# Recognizing an Aequorivita ester cyclase with a helical minibinder

A phenylalanine in a loop near the C-terminus is the landmark of this site on an ester cyclase from Aequorivita. Around it lie nonpolar side chains, acidic residues and stretches of loop backbone. All structures and binding outcomes here are computed by a model, not measured.

Target sequence: MVDLNISYLERKIIMSKERNIQAQETFGDAVNSGNLENIRGVVSENVKDHDPAEIQGKGAQGFIDFFSMMRKAFPDFKVDVKHMVTDEENVSFAYTASGTHKGNFMGISPTGKSFQVRGMQISRFEDGKLIERWGSTDELGILKQLGFDPTS

Starting binder, 89 residues: MEKEMNEFKATAYYFVGKQLKRLKKAGDEEGIKKLLKKAGRSAYNEFKKYLNKEEAADFIIETFPGYKEILEEIKKELAKEEKKEKKKQ

A model of the two together, with the target as the first chain:
Amino acid sequence: MVDLNISYLERKIIMSKERNIQAQETFGDAVNSGNLENIRGVVSENVKDHDPAEIQGKGAQGFIDFFSMMRKAFPDFKVDVKHMVTDEENVSFAYTASGTHKGNFMGISPTGKSFQVRGMQISRFEDGKLIERWGSTDELGILKQLGFDPTS
Amino acid sequence: MEKEMNEFKATAYYFVGKQLKRLKKAGDEEGIKKLLKKAGRSAYNEFKKYLNKEEAADFIIETFPGYKEILEEIKKELAKEEKKEKKKQ
Repeated sequence: MVDLNISYLERKIIMSKERNIQAQETFGDAVNSGNLENIRGVVSENVKDHDPAEIQGKGAQGFIDFFSMMRKAFPDFKVDVKHMVTDEENVSFAYTASGTHKGNFMGISPTGKSFQVRGMQISRFEDGKLIERWGSTDELGILKQLGFDPTS
Repeated sequence: MEKEMNEFKATAYYFVGKQLKRLKKAGDEEGIKKLLKKAGRSAYNEFKKYLNKEEAADFIIETFPGYKEILEEIKKELAKEEKKEKKKQ
């Protein structure tokens, strides 16, 4: 009796983790490929981003618009996941974000320089849709690698 | 000239951007307006040999396009100030 209930619960947790990992991979693939409309399928209409980018609007469209701007500034923009930790509802990961400055970035004319910086994110999912996000990317590192040091 | 303007924009993006995020999280709409107006005046003061006050506001709009509606109002205010100052001459 107890063993049957434990086995069922264990399988349910495994399937939930797999759905959420697939959703996060769909999100990342959309960003890396530029097929940004695919983000809509994995983001809840009620999503809460605790650490939105400056330009980022609400919901799935907010993510789409932000990454569209990033890919215009950095056409080779890429997020490379380096380490991932999951539980039943969360996908957390360390990543490297990279790009080459070939377009206008927040009014800054292209420098032709490249960046590669660390980022970290916790994504909480419900039914394979992103409902909550915390994240941080080394923005100062980006600016320094592009040739600007605001702290100097 | 373009290098100095890019350096100004990168500095504004980083420091003013951090303050804007904090103010937005706090729901401080008046603080956001004050900060953006200050940024526009700083751009004008730094580059007034090359920019009038309207162009300085446009400079900040490029850095913070998510605040364009507020910055367009600030642009109009700065234009009025510049006309008023010319009449006193």

The binder's helix 1 runs past that landmark, target Phe148, and on toward target Leu140, Leu143 and Glu139. Its helix 3 and the following loop meet target Met106, Glu54 and Ile55. Each variant is made from the best design so far and compared with it, and all mutations are in the binder.

## The flanks of the interface

The first variant, p.Thr63Val, replaces a helix 3 threonine that hydrogen-bonds to the backbone of target Met106. It comes out ahead in the prediction and is carried forward. Val63 only grazes target Glu54 and Met106. The bond is evidently dispensable, and a nonpolar group of the same size may sit more comfortably beside the methionine.

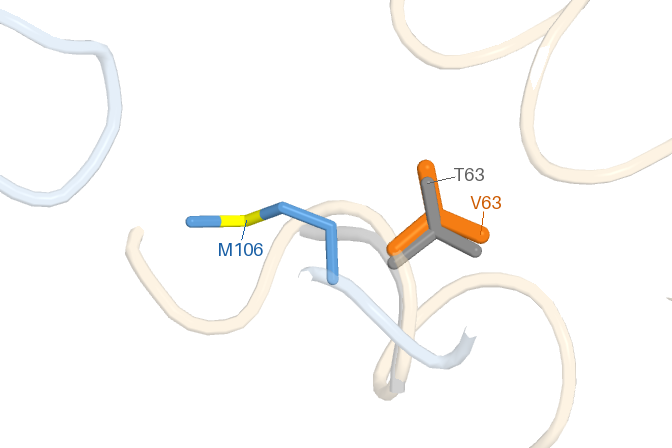
Mutation p.Thr63Val beside target Met106, with the old side chain in gray, the new one in orange and target residues in blue. These views use one predicted model apiece and draw its polar contacts as dashes; some don't hold up in repeat predictions, and the text doesn't count them.

In the adjoining loop, p.Phe64Tyr adds a hydroxyl to a ring resting on target Glu54. The variant ranks far worse. Tyr64 hardly reaches Glu54, and binder Gly66 loses its backbone hydrogen bond to that residue, suggesting that the hydroxyl unsettles the loop.

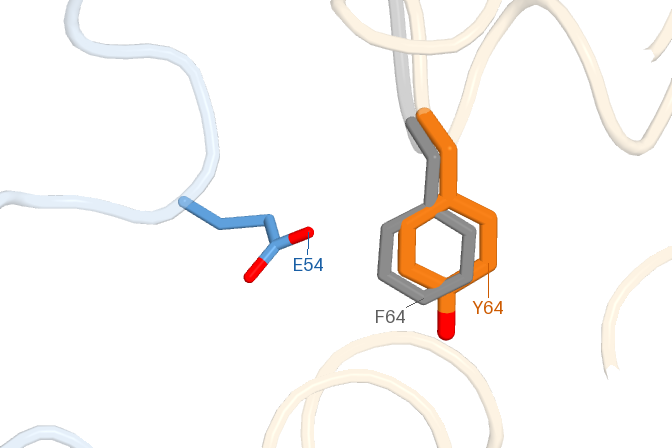
Mutation p.Phe64Tyr beside target Glu54.

Asn6, in helix 1, lies against target Ile108 and Phe148 and hydrogen-bonds to the Ser109 backbone. With p.Asn6Lys, the design falls far behind. Lysine still bonds to Ser109 and touches Phe148 but leaves Ile108, while binder Glu2 and Glu7 lose their contacts. A long, charged side chain probably fits this partly nonpolar spot less well than an amide.

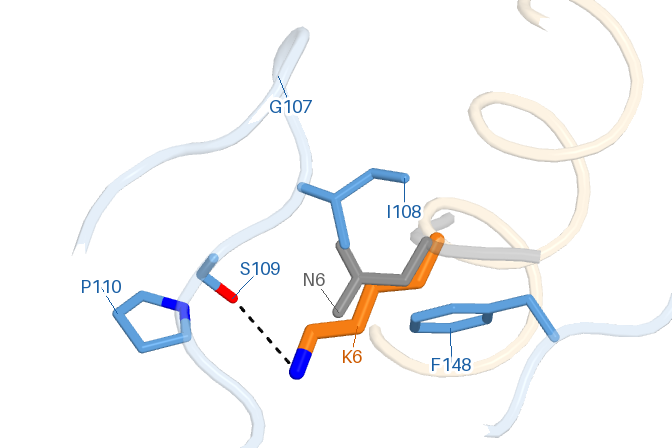
Mutation p.Asn6Lys among target Ile108, Ser109 and Phe148.

Further along, p.Lys25Tyr changes a residue with no lasting target contact. It ranks worse. The tyrosine finds no partner either, and the bond from binder Gly66 to target Glu54 disappears, an indirect effect the contacts leave unexplained.

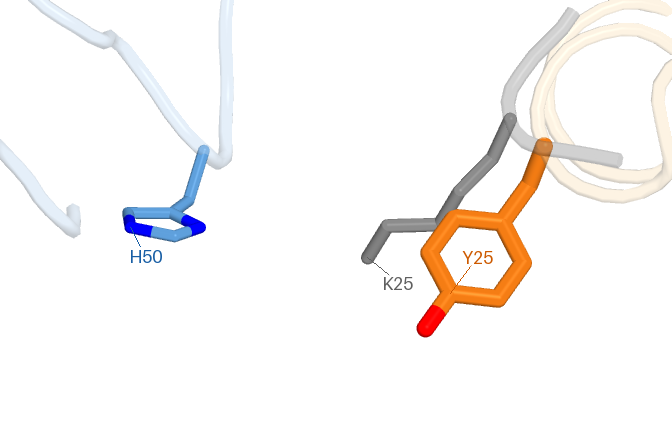
Mutation p.Lys25Tyr near target His50.

The variant p.Val63Phe enlarges the side chain that grazes target Glu54 and Met106. It ranks far worse, and the model cannot place the binder reliably. There seems to be room here for valine or threonine but not for a ring.

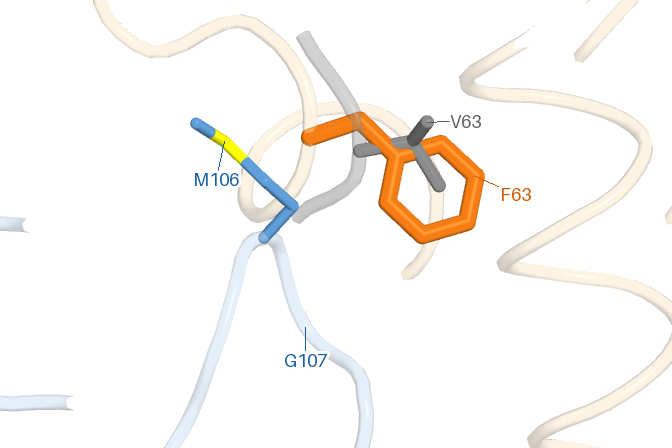
Mutation p.Val63Phe near target Met106 and Gly107.

## The central face of helix 1

In p.Lys9Met/p.Phe15Met/p.Glu62Gln/p.Phe64Trp, the original Lys9 and Glu62 both hydrogen-bond to the backbone of target Gly107. Phe15 rests on target Pro150 and Thr151, and Phe64 on Glu54. The combination comes out far behind. Both bonds to Gly107 vanish, Met15 has no stable partner, and Gln62 and Trp64 turn to target Asn104 and Ile55. The binder's loop also lets go of Glu54. New contacts elsewhere apparently fail to compensate, though no single mutation can be blamed.

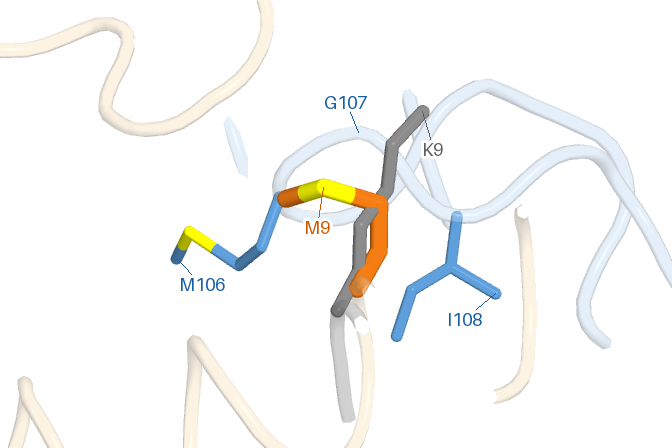
Mutation p.Lys9Met beside target Met106, Gly107 and Ile108.

Next comes p.Glu2Leu/p.Thr11Trp/p.Tyr14Ala/p.Gly66Tyr. Glu2 bonds to target Ser109, Thr11 touches Pro150, Tyr14 lies across Leu140, Leu143 and Pro150, and Gly66 bonds to Glu54. This variant ranks far worse, with no dependable binding geometry. Stripping the ring from a nonpolar patch is a plausible cause, as is crowding by the new aromatics.

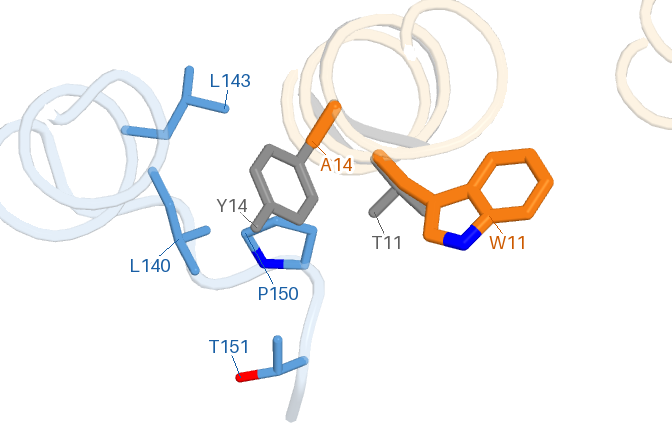
Mutations p.Tyr14Ala and p.Thr11Trp near target Leu140, Leu143, Pro150 and Thr151.

Tyr13 nestles against target Phe105, Met106 and Leu143. The prediction puts p.Tyr13Lys far behind and leaves the binder's position uncertain. A flexible, charged chain is presumably a poor substitute for a ring among these hydrophobic residues.

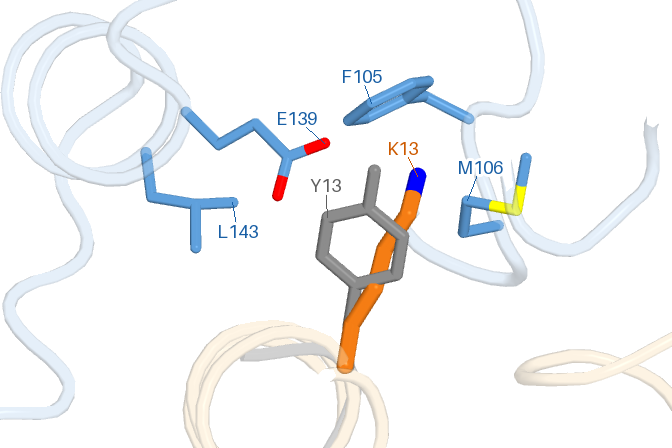
Mutation p.Tyr13Lys, overlaid on the earlier design's pose, with target Phe105, Met106, Glu139 and Leu143.

The variant p.Glu7Asp/p.Lys9Glu/p.Tyr14His/p.Lys21Tyr alters residues that respectively touch target Phe148, bond to Gly107, cover the Leu140 patch and form a salt bridge with Glu139. It ranks far worse, again without a trustworthy pose. Glutamate cannot donate a hydrogen bond as lysine does, and histidine offers less nonpolar surface than tyrosine, but the effects cannot be separated.

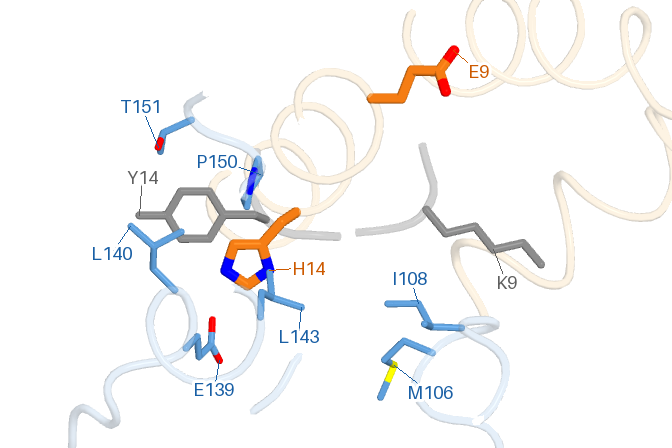
Mutations p.Tyr14His and p.Lys9Glu, overlaid on the earlier design's pose, near target Met106, Ile108, Leu140, Leu143 and Pro150.

On its own, p.Lys21Met removes the charge paired with target Glu139 while keeping a long side chain. The design comes out far behind, and its placement becomes unreliable. Methionine offers neither a salt bridge nor a good hydrogen bond, so this position likely needs a polar partner for the target.

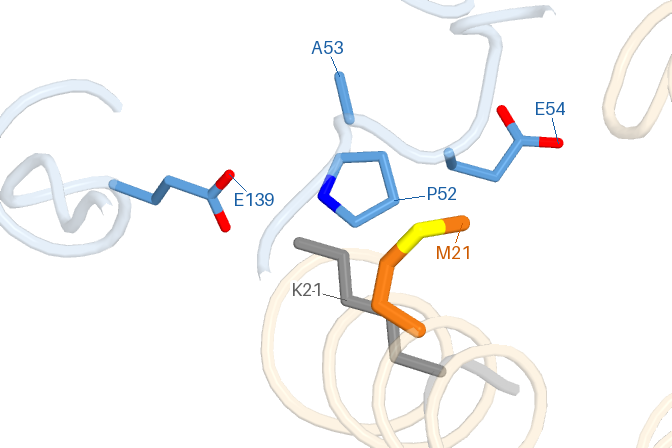
Mutation p.Lys21Met, overlaid on the earlier design's pose, near target Pro52, Glu54 and Glu139.

## The length of helix 1 and the loop

In p.Asn6Gln/p.Glu7Gln/p.Lys21Asn/p.Gly66Leu, Asn6 and Glu7 start out against target Phe148, with Asn6 also meeting Ile108 and Ser109. Lys21 pairs with target Glu139, and Gly66 bonds to Glu54. The variant ranks better and becomes the best design so far.

Gln6 preserves the asparagine's contacts, Gln7 adds a hydrogen bond to the backbone of target Asp149, and Asn21 bonds to that of Pro52. Leu66 settles on target Ile55 and Gln56. The unchanged Lys25 now bonds to the backbone of target His50 and forms a salt bridge with Asp51, while binder Glu2 leaves Ser109 and Tyr13 leaves Leu143. Amides can donate hydrogen bonds to exposed carbonyls, which may explain why the Glu139 salt bridge can be spared here. The credit belongs to the set as a whole.

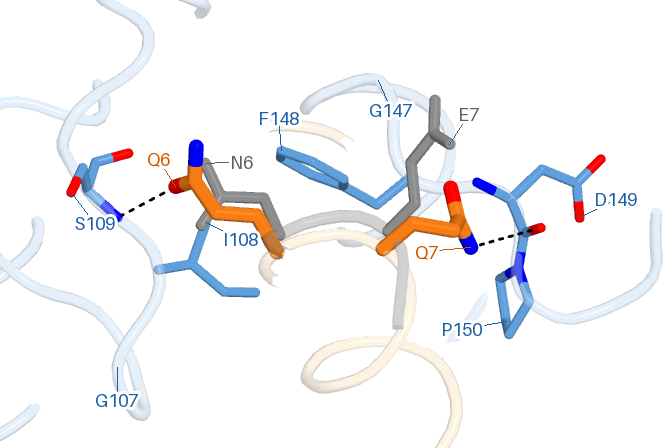
Mutations p.Asn6Gln and p.Glu7Gln among target Ile108, Ser109, Phe148 and Asp149.

The variant p.Lys3Arg/p.Phe15Met/p.Asn21Asp/p.Leu66Ile changes residues that meet target Phe148, Pro150, the Pro52 backbone and the Ile55–Gln56 pair, respectively. It comes out behind. Arg3 adds a bond to the backbone of target Gly147, Met15 moves to Thr151, and Ile66 keeps the leucine's partners. Asp21 loses the bond to Pro52, a possible cause, since a carboxylate cannot donate to a carbonyl.

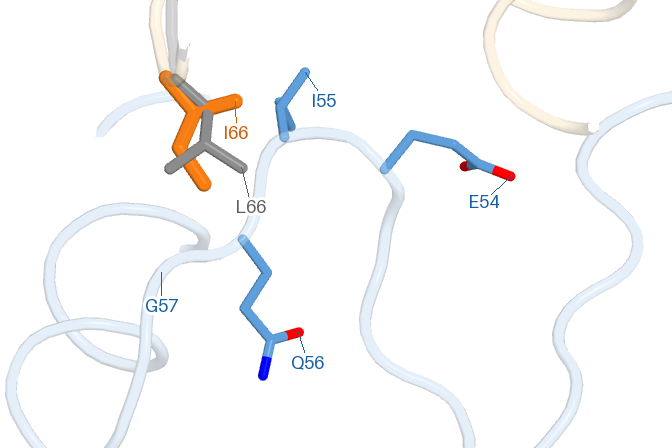
Mutation p.Leu66Ile beside target Ile55 and Gln56.

With p.Tyr14Lys, the ring spanning target Leu140, Leu143 and Pro150 is tested alone. The result ranks far worse. Lysine keeps only Pro150, and small gains elsewhere do not make up for it. As with the variants containing alanine or histidine here, this suggests the leucines need a broad hydrophobic cover.

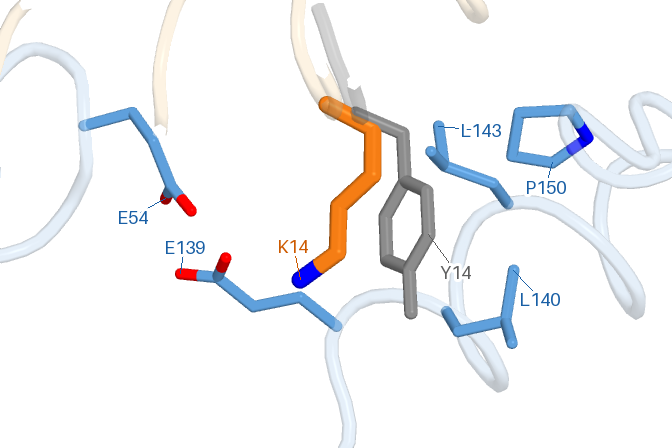
Mutation p.Tyr14Lys near target Leu140, Leu143 and Pro150.

Another single mutation, p.Lys9Met, replaces the residue that touches target Gly107 and bonds to its backbone. The prediction places it far behind. Methionine retains the touch but not the hydrogen bond, which points to the lysine's amino group as the important feature.

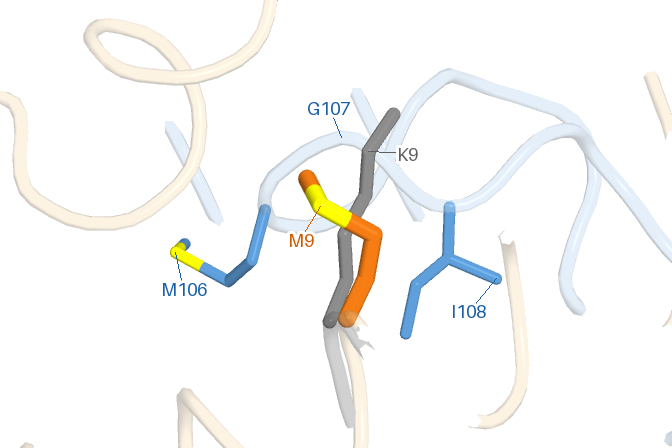
Mutation p.Lys9Met beside target Gly107 and its neighbors Met106 and Ile108.

In p.Gln7Lys/p.Lys25Arg/p.Asn52Thr/p.Glu62Asn, Gln7 begins against target Phe148 and Asp149, and Lys25 against His50 and Asp51. Binder Asn52 has no regular partner, and Glu62 skims target Met106 and Gly107. This set ranks worse. Arg25 reproduces the lysine's bonds, Thr52 stays clear, and Asn62 makes a backbone bond with Gly107. Lys7 abandons both earlier partners for the backbone of target Ser152, perhaps the costly exchange.

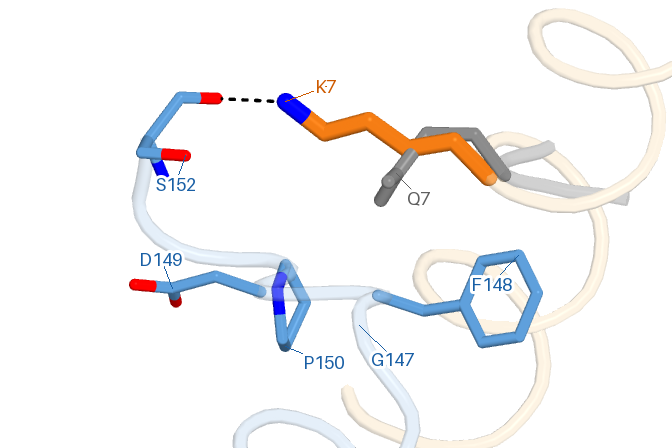
Mutation p.Gln7Lys near target Phe148, Asp149 and Ser152.

## The rim and outer surface

The variant p.Phe15Tyr/p.Gln19Glu/p.Lys25Gln/p.Ile61Met involves Phe15, on target Pro150, and Lys25, bonded to target His50 and Asp51. Gln19 and Ile61 make no persistent contact. It comes out ahead, and all its mutations are kept. Tyr15 stays on Pro150, Gln25 holds the His50 backbone bond without the salt bridge, and Glu19 and Met61 remain off the interface. These contacts do not account for the gain.

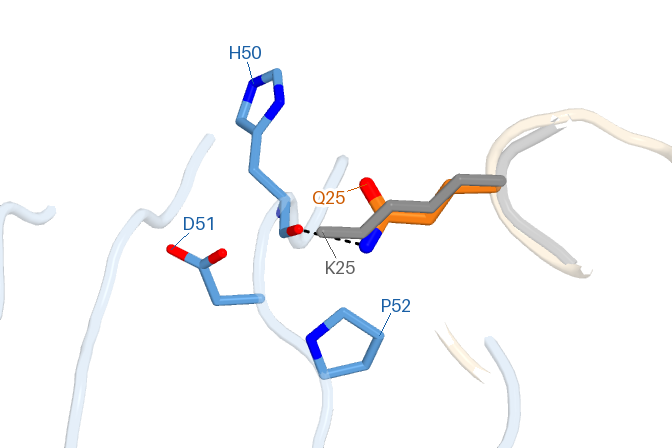
Mutation p.Lys25Gln near target His50, Asp51 and Pro52.

Earlier residues return in p.Gln7Glu/p.Tyr15Phe/p.Asn21Lys/p.Gln25Lys. The amides being replaced bond to the backbones of target Asp149, Pro52 and His50, and Tyr15 rests on Pro150. The variant ranks far worse. The binder shifts and those backbone bonds are all lost, although Glu7 still touches target Phe148 and Phe15 still touches Pro150. Lys21 does not recover its salt bridge. The amides probably help fix this pose together.

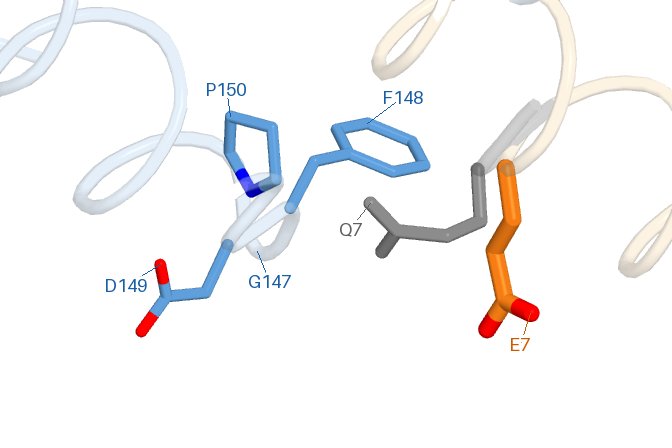
Mutation p.Gln7Glu beside target Phe148 and Asp149.

On helix 2, p.Lys34Glu reverses the charge of a residue that does not engage the target. The ranking is essentially unchanged, and the mutation is not kept. Glu34 is equally remote, which likely explains the indifference.

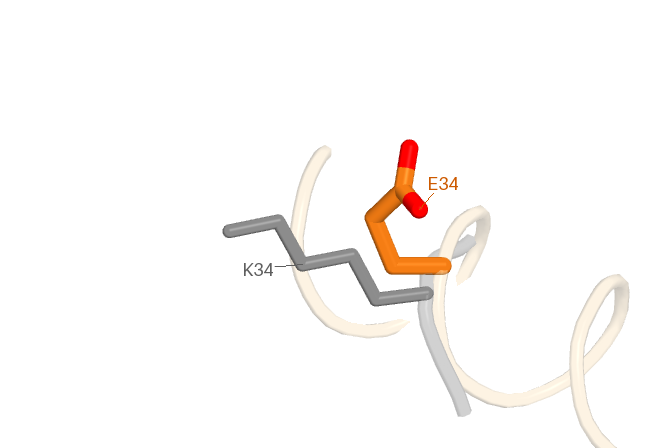
Mutation p.Lys34Glu, with no target residue close enough to be drawn.

## The interface as a whole

The best design overall carries p.Asn6Gln/p.Glu7Gln/p.Phe15Tyr/p.Gln19Glu/p.Lys21Asn/p.Lys25Gln/p.Ile61Met/p.Thr63Val/p.Gly66Leu. It ranks far better than the starting binder, and its interface is predicted with confidence.

Final sequence: MEKEMQQFKATAYYYVGKELNRLKQAGDEEGIKKLLKKAGRSAYNEFKKYLNKEEAADFIMEVFPLYKEILEEIKKELAKEEKKEKKKQ

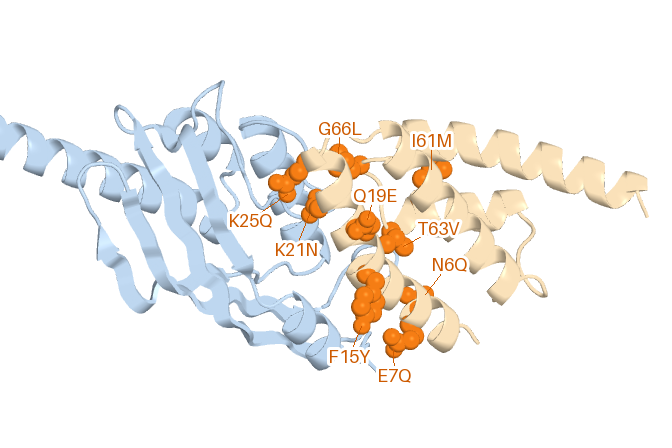
The final complex, with the target in pale blue, the binder in pale orange and side chains that differ from the start as orange spheres.

The predictions favor an aromatic center on helix 1. Binder Tyr14 covers target Leu140, Leu143 and Pro150, Tyr13 lies on Met106 and in the final design bonds to Glu54, and a ring at position 15 rests on Pro150.

Around this center, they favor hydrogen-bond donors facing the target's loop backbone: Lys9 for Gly107, Gln6 for Ser109, Gln7 for Asp149, Asn21 for Pro52 and Gln25 for His50. Both Gln6 and Gln7 also lean on target Phe148. Lys9 is supported by a single mutation, whereas the amides gain their support in combination, as does Leu66 on target Ile55 and Gln56. Binder position 63 does best with a small nonpolar side chain.

The changes the predictions disfavor are lysine at binder positions 6, 13 or 14, methionine at 9 or 21, phenylalanine at 63, and tyrosine at 25 or 64.